The target is a lipocalin-like domain-containing protein from Alphaproteobacteria.

Target sequence: MPDENQPESPVIGTWKLQSYVREVIATGRRYNQFGDQPNGYLGYAPDGRMYAIFVRNDRVAPRDVVPTEEEGAQLIGTMLAYAGTYTLFDKKVIHHIDISWNEGWTGTDQTRFFELDGDTLTITTATYKSYLDGEEGRSILVWKKVR

Starting minibinder sequence: MSKFDRAIDLLIRSARNGDEAAHAEYIALFPELSESERNQFGFVPFASPDPDKLVIVVEFLGSPVRVEMTADALREQLRASLAIDEAKRRERAQ

Here is the predicted structure of the unmutated complex.
Amino acid sequence: MPDENQPESPVIGTWKLQSYVREVIATGRRYNQFGDQPNGYLGYAPDGRMYAIFVRNDRVAPRDVVPTEEEGAQLIGTMLAYAGTYTLFDKKVIHHIDISWNEGWTGTDQTRFFELDGDTLTITTATYKSYLDGEEGRSILVWKKVR
Amino acid sequence: MSKFDRAIDLLIRSARNGDEAAHAEYIALFPELSESERNQFGFVPFASPDPDKLVIVVEFLGSPVRVEMTADALREQLRASLAIDEAKRRERAQ
């Protein structure tokens, strides 16, 4: 639990996703990972809990109560949802994930780097070798404060 | 055949057959697509042990998520997703 005498970080609050891109390090080329106008929220609470839920804006509801195999694949492949606790540093935050839509993430710690500029929060991942093209890249997510 | 449909066909052919020429043609074609069209290609298909299916890898914050679907389902999904994206763009332009 955070020390009650520490000032609350301006990161605490609810943030609305504005964009989610992958950037290739060598070229600076950017790709929209969740299409144009992705939908999502990120919350950091004073009690030390966080959540992230975001989806592509082109999702289609299943045709019936029980989704087909293909509908299920499309739905799991167009969203990201997890929650946990967080440890906040000056320019980075560590997400200690304890629930996730992708069970491979449950129990992991994931580092995010961030910059605040007024009501705009920019979150960047560590670099990674992308499965999409084998190039080294990073994810850049831009958020706008809701409250 | 639109450039978008051709891009889908090239990518599927590359995945199923290891067709290096198809892959090279897809790479050359990709910058000619519109932004809405390019947005639909945030995945890599691979051959599946099931010959009727593809393994589709999407990447979230550097981590892969694997799903399986038929080539026809993938085509339908990509066309539907593009149509939704384009409709939303038209709404903003008004």
């Amino acid at each position: 639990m955070p020390d009650e005498n520490q000032p609350e970080s301006p990161v605490i609050g609810t943030w609305k996703l504005q964009s989610y891109v992958r950037e290739v390090i060598a070229t600076g080329r950017r790709y929209n990972q969740f299409g144009d106008q992705p939908n999502g929220y990120l919350g950091y609470a004073p009690d030390g809990r966080m959540y992230a839920i975001f989806v592509r804006n082109d999702r289609v509801a299943p045709r019936d109560v029980v989704p087909t195999e293909e509908e299920g694949a499309q739905l799991i492949g167009t969203m990201l949802a997890y929650a946990g606790t967080y440890t906040l540093f000056d320019k980075k935050v560590i997400h200690h994930i304890d629930i996730s839509w992708n069970e491979g993430w449950t129990g992991t710690d994931q580092t995010r780097f961030f910059e605040l500029d007024g009501d705009t929060l920019t979150i960047t991942t560590a670099t990674y070798k992308s499965y999409l093209d084998g190039e080294e890249g990073r994810s850049i997510l831009v958020w706008k404060k809701v409250r | 055949m639109s450039k978008f449909d051709r891009a889908i066909d090239l990518l599927i052919r590359s995945a199923r057959n290891g067709d290096e020429a198809a892959h090279a043609e897809y790479i050359a074609l990709f910058p000619e697509l519109s932004e809405s069209e390019r947005n639909q290609f945030g995945f890599v298909p691979f051959a599946s042990p099931d010959p009727d299916k593809l393994v589709i890898v999407v990447e979230f914050l550097g981590s892969p998520v694997r799903v399986e679907m038929t080539a026809d389902a993938l085509r339908e999904q990509l066309r539907a997703s593009l149509a939704i994206d384009e409709a939303k763009r038209r709404e903003r332009a008004q």

All structures and binding effects described here are predicted by computation, and none has been measured.

The first mutant, N39D+T70S, is predicted to boost binding over the starting design. On the binder's third helix, N39 rests against target N32, and aspartate adds a hydrogen bond to that contact. Binder loop residue T70 only grazes target E70, whereas serine hydrogen-bonds to it through both backbone and side chain. Either swap could supply the gain, and together they become the baseline.

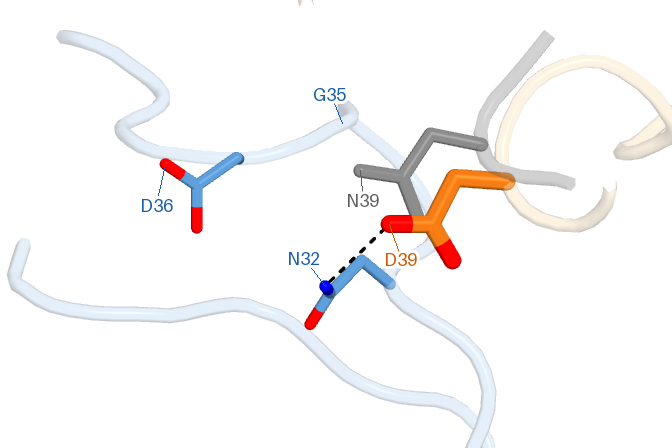
Binder swap N39D beside target N32, G35 and D36, with the old side chain in gray, the new one in orange and target residues in blue. In every panel, a dashed line is a polar contact in that particular model; some don't hold up in repeat predictions, and the text doesn't count them.

V58L+E59N is computed to be strongly unfavorable. Both positions lie on the binder's second strand, where V58 touches target G77. Binder E59 lies against target Y128, S130, Y131 and L132, and hydrogen-bonds to Q33, S130 and the Y131 backbone. The shorter, neutral asparagine may fail to sustain this network, but the mutant cannot be placed reliably and neither swap is isolated. The baseline stands.

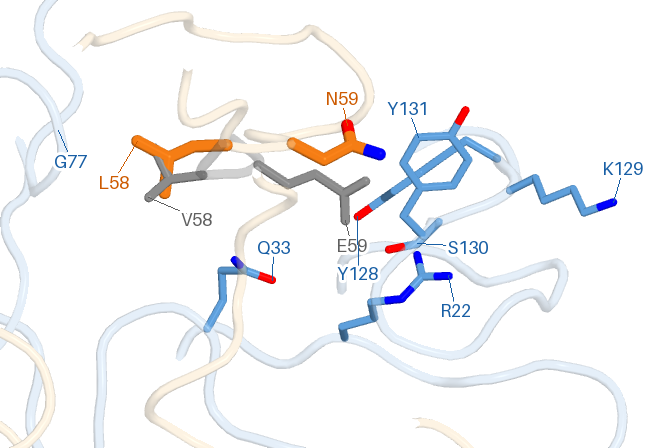
Binder swaps V58L+E59N with target Q33, G77, Y128, S130 and Y131.

L61H+K88N is expected to be a much weaker binder and is set aside. Binder loop residue L61 nestles among target Y20, L80, W105, T125 and L141, while K88, on the fourth helix, hydrogen-bonds to the backbone of target N57. No dependable complex emerges for the mutant. A polar imidazole plausibly suits the leucine's largely nonpolar surroundings poorly, though losing the lysine may also matter.

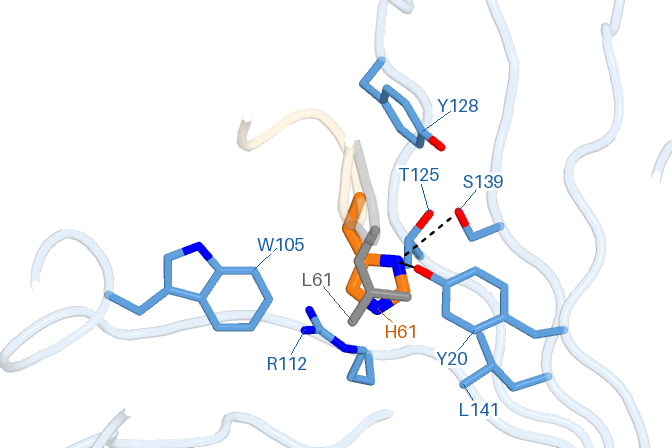
Binder swap L61H among target Y20, W105, T125 and L141.

L61V alone is predicted to diminish binding sharply. The baseline keeps its leucine, which combines hydrophobic packing with a backbone hydrogen bond to target Y20. Valine's placement is uncertain, but it is shorter and branches closer to the backbone, suggesting that this pocket demands reach and shape as well as nonpolar character.

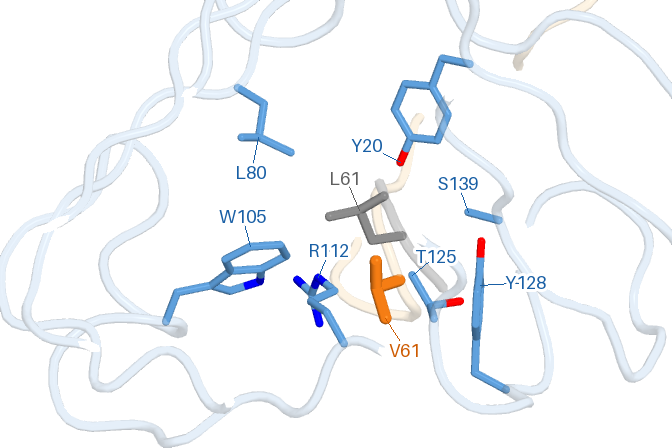
Binder swap L61V among target Y20, L80, W105 and T125.

V58R is computed to be favorable and joins the baseline. A small second-strand side chain touching target G77 becomes a long, positive one near target R56, and binder D39 loses its hydrogen bond to target N32. Neighboring like charges and a lost bond would ordinarily be costs, so the contacts do not explain the gain.

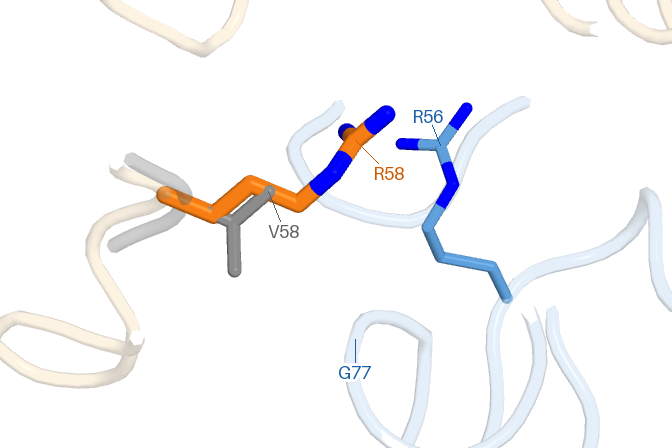
Binder swap V58R near target R56 and G77.

F60H is expected to help and is also carried forward. On the binder's second strand, phenylalanine sits against target F34, G77, L80 and W101. Histidine still meets F34, L80 and W101, and adds hydrogen bonds to the target backbone at G77 and M79. Elsewhere, binder D39 bonds to target N32 and R56 and binder L61 reaches target F54, while some packing on target Y31 and Y131 lapses. The smaller ring may fit better, so the new bonds need not be the cause.

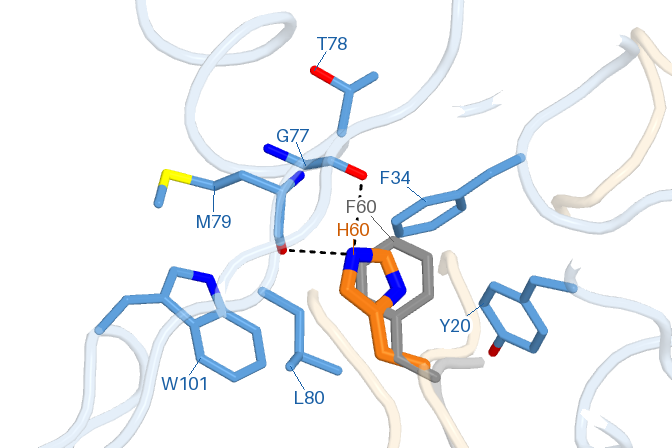
Binder swap F60H among target F34, G77, M79, L80 and W101.

R66N+Q77S is far inferior to the baseline by the score and is dropped. R66, on the binder's third strand, only brushes target Y131, and Q77, on its fourth helix, leans on target Q74. Both side chains shorten and a positive charge disappears, but without a trustworthy model of the complex the loss cannot be traced to a contact.

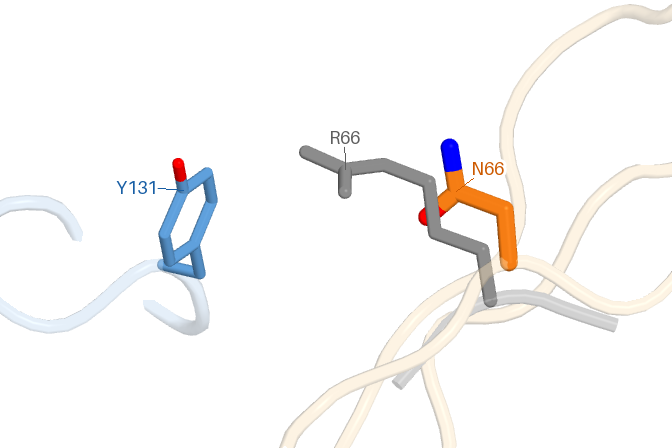
Binder swap R66N near target Y131, with the mutant overlaid on the baseline pose.

P64I+V65I+A73L+R92H is expected to hurt considerably. On the binder's third strand, I64 retains proline's contact with target Y131, and I65 settles against target I76 and N102, which valine only skimmed. On the fourth helix, L73 still meets target E70, but H92 lacks arginine's salt bridge to target D36. Although binder S63 gains contacts, K53 loses its bridge to target E69, and H60 its hold on target M79 and W101. Extra bulk may disturb the fit, but no one swap can be blamed, and none is kept.

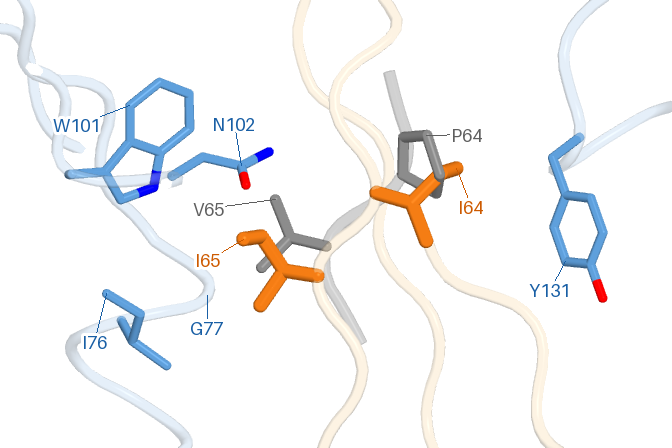
Binder swaps P64I+V65I with target I76, G77, W101, N102 and Y131.

E59I is predicted to diminish binding greatly, so glutamate stays. The mutant's bound arrangement is unresolved, but an isoleucine side chain cannot reproduce the hydrogen bonds to target S130 and the Y131 backbone. Despite the nearby target Y128 and L132, hydrophobic packing alone appears insufficient at this strand position.

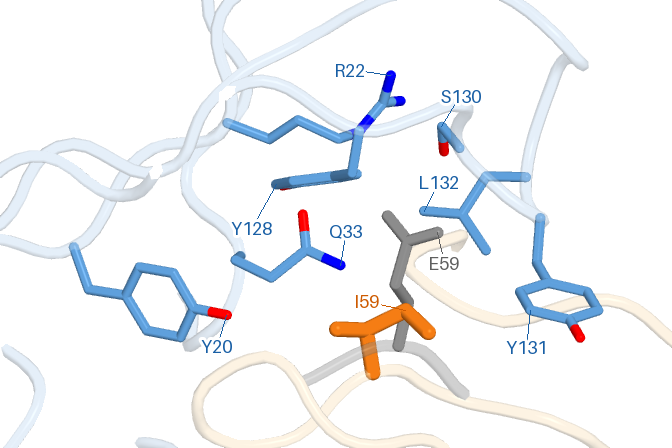
Binder swap E59I, overlaid on the baseline pose, with target Q33, Y128, S130, Y131 and L132.

E35N+M69S+Q77A+R89Q is computed to be highly unfavorable and is discarded. In the baseline, E35 on the binder's third helix lightly touches target N32, as M69 on its third strand does target E70 and A73. Binder Q77 and R89 rest the fourth helix against target Q74 and D36. Trimming several modest contacts may add up to a large loss, though no reliable structure is available to show it.

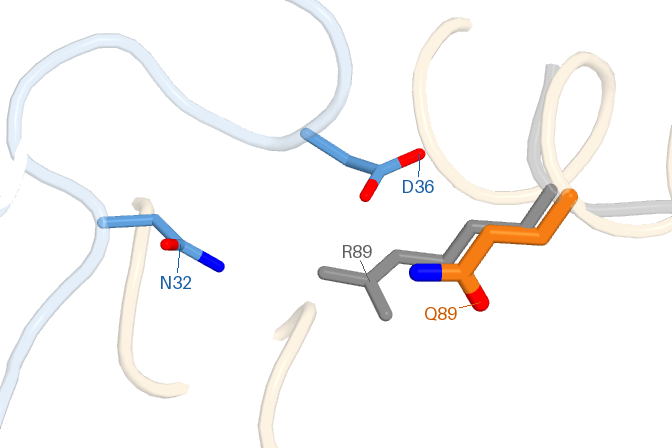
Binder swap R89Q, overlaid on the baseline pose, near target N32 and D36.

S14A+E35D+A47P+E68V is superior by the score and becomes the baseline. Binder positions 14, in the first helix, and 47, in a loop, have no persistent target contact before or after. D35 gives up a faint contact with target N32, and third-strand V68 stays at the fringe of target A73. Binder K53 gains a salt bridge to target E70. Alanine may steady the helix, proline may stiffen the loop, or removing E68 may ease repulsion from target E69 and E70, but these possibilities cannot be separated.

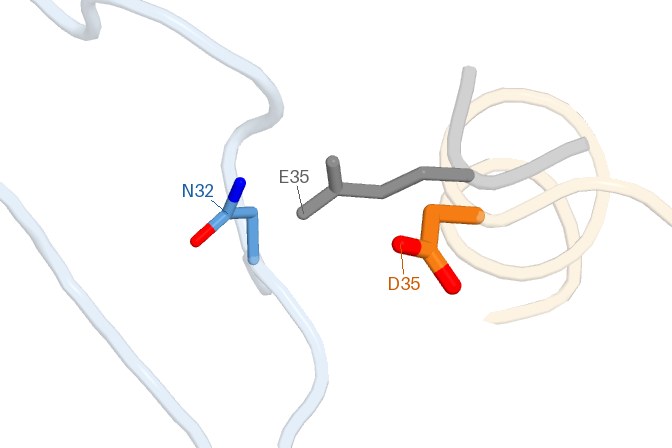
Binder swap E35D near target N32.

E59Y+R66V is expected to be a far weaker binder and is not adopted. Tyrosine keeps only the packing against target Y128, forfeiting glutamate's hydrogen bonds to Q33, S130 and Y131, and V66 no longer brushes target Y131. Binder Y26, I27 and V44 find new contacts while K53, H60 and P64 lose old ones, suggesting a shifted interface. The broken network is a likely cost, although either swap could contribute.

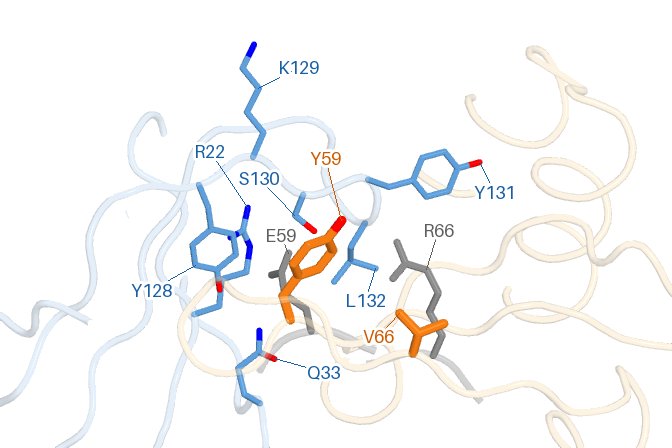
Binder swaps E59Y+R66V with target Q33, Y128, S130, Y131 and L132.

R66P is computed to be very unfavorable, leaving the baseline as it is. The glancing contact with target Y131 disappears, along with the salt bridge from binder K53 to target E70. Proline lacks a backbone NH and often distorts strands, but the loss of arginine itself may matter as much.

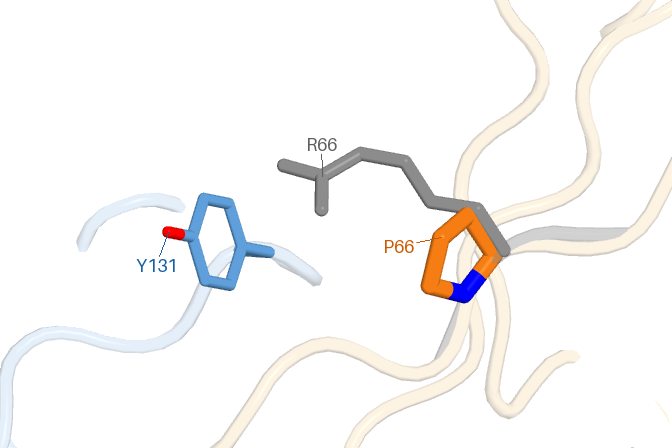
Binder swap R66P near target Y131.

H60L is predicted to leave binding about the same, and histidine is retained. Leucine preserves the packing against target F34, L80 and W101 without the hydrogen bonds to G77 and M79, and binder R58 is no longer close to target R56. Those bonds therefore seem dispensable, perhaps because they only repay the cost of burying a polar ring.

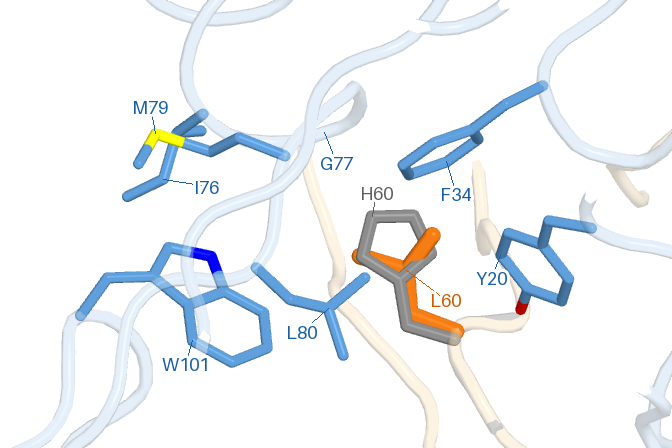
Binder swap H60L among target F34, G77, M79, L80 and W101.

H60E is expected to hurt severely and is rejected. Of histidine's contacts, glutamate keeps only target F34. Binder L61 also parts from target L141, and K53 from target E70. A carboxylate is expensive to strip of water, which probably explains why a pocket that accepts histidine or leucine disfavors it.

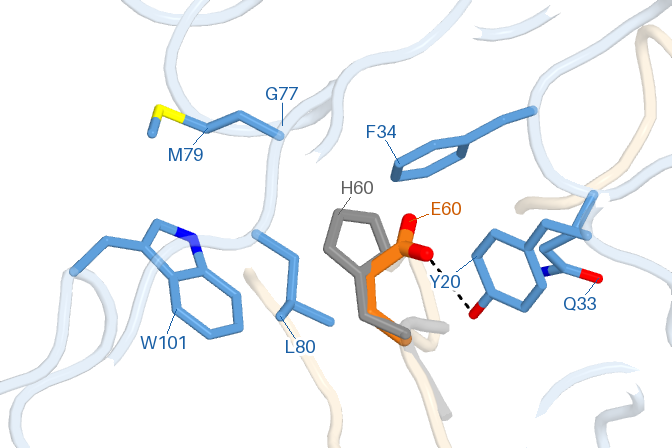
Binder swap H60E among target F34, G77, M79, L80 and W101.

R66E is far inferior by the score, so arginine remains. Glutamate makes no lasting target contact, and binder F30, D39 and S81 lose interactions with target Y31, N32 and D58, respectively, despite gains at binder K88 and R92. Since both proline and glutamate are costly here, arginine may support the binder's fold or charge balance. Its slight contact with target Y131 hardly accounts for the effect.

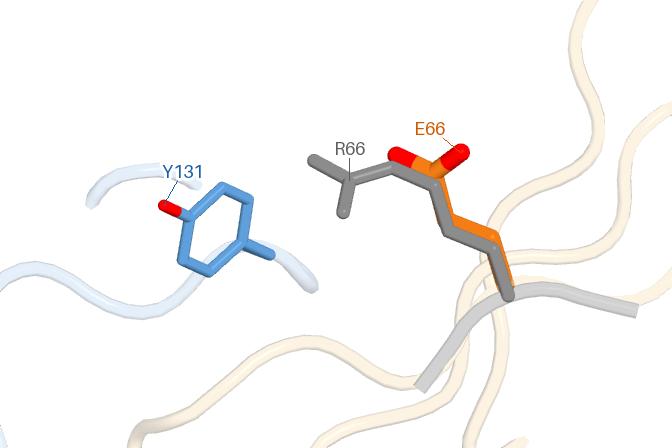
Binder swap R66E near target Y131.

F43I is computed to be roughly neutral and is not carried forward. Both side chains at this binder loop position merely skim target L132, and binder K88 loses a contact with target Q37. Exchanging one hydrophobic group for another seems to matter little at this edge.

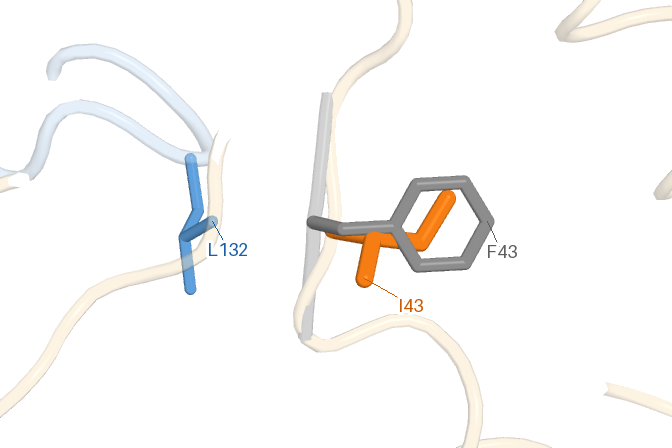
Binder swap F43I near target L132.

The best design overall carries S14A+E35D+N39D+A47P+V58R+F60H+E68V+T70S and is expected to be a much stronger binder than the starting design, with a confidently modelled interface.

Final sequence: MSKFDRAIDLLIRAARNGDEAAHAEYIALFPELSDSERDQFGFVPFPSPDPDKLVIVREHLGSPVRVVMSADALREQLRASLAIDEAKRRERAQ

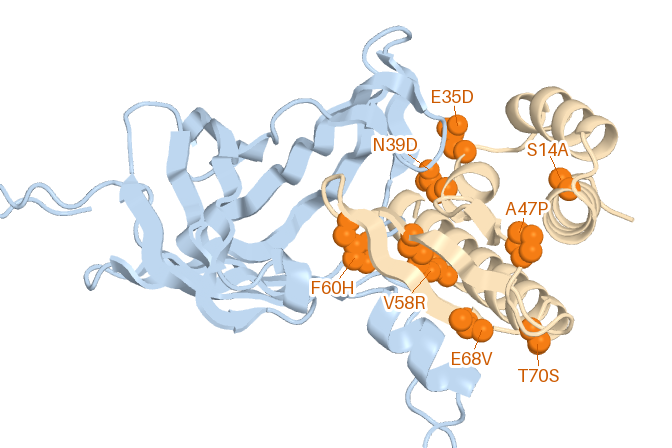
The final complex, with the target in pale blue, the binder in pale orange and side chains that differ from the start as orange spheres.

The predictions favor an interface built around binder positions 59 to 61. Position 59 calls for glutamate, hydrogen-bonded to target S130 and the Y131 backbone. Position 60 suits a medium-sized, uncharged side chain, histidine or leucine, against target F34, L80 and W101. Position 61 prefers leucine in the pocket formed by target Y20, L80, W105, T125 and L141.

Around this core, the predictions favor arginine at binder positions 58 and 66, for reasons the contacts leave open. The best model also has a polar rim, though its parts are not tested singly: binder D39 bonds to target N32 and R56, K53 pairs with target E69 and E70, and R92 with target D36. The binder changes to avoid, on these predictions, are giving up the hydrogen bonds at 59, burying a negative charge at 60, shortening the leucine at 61 or probably making it polar, and replacing R66, however peripheral it looks.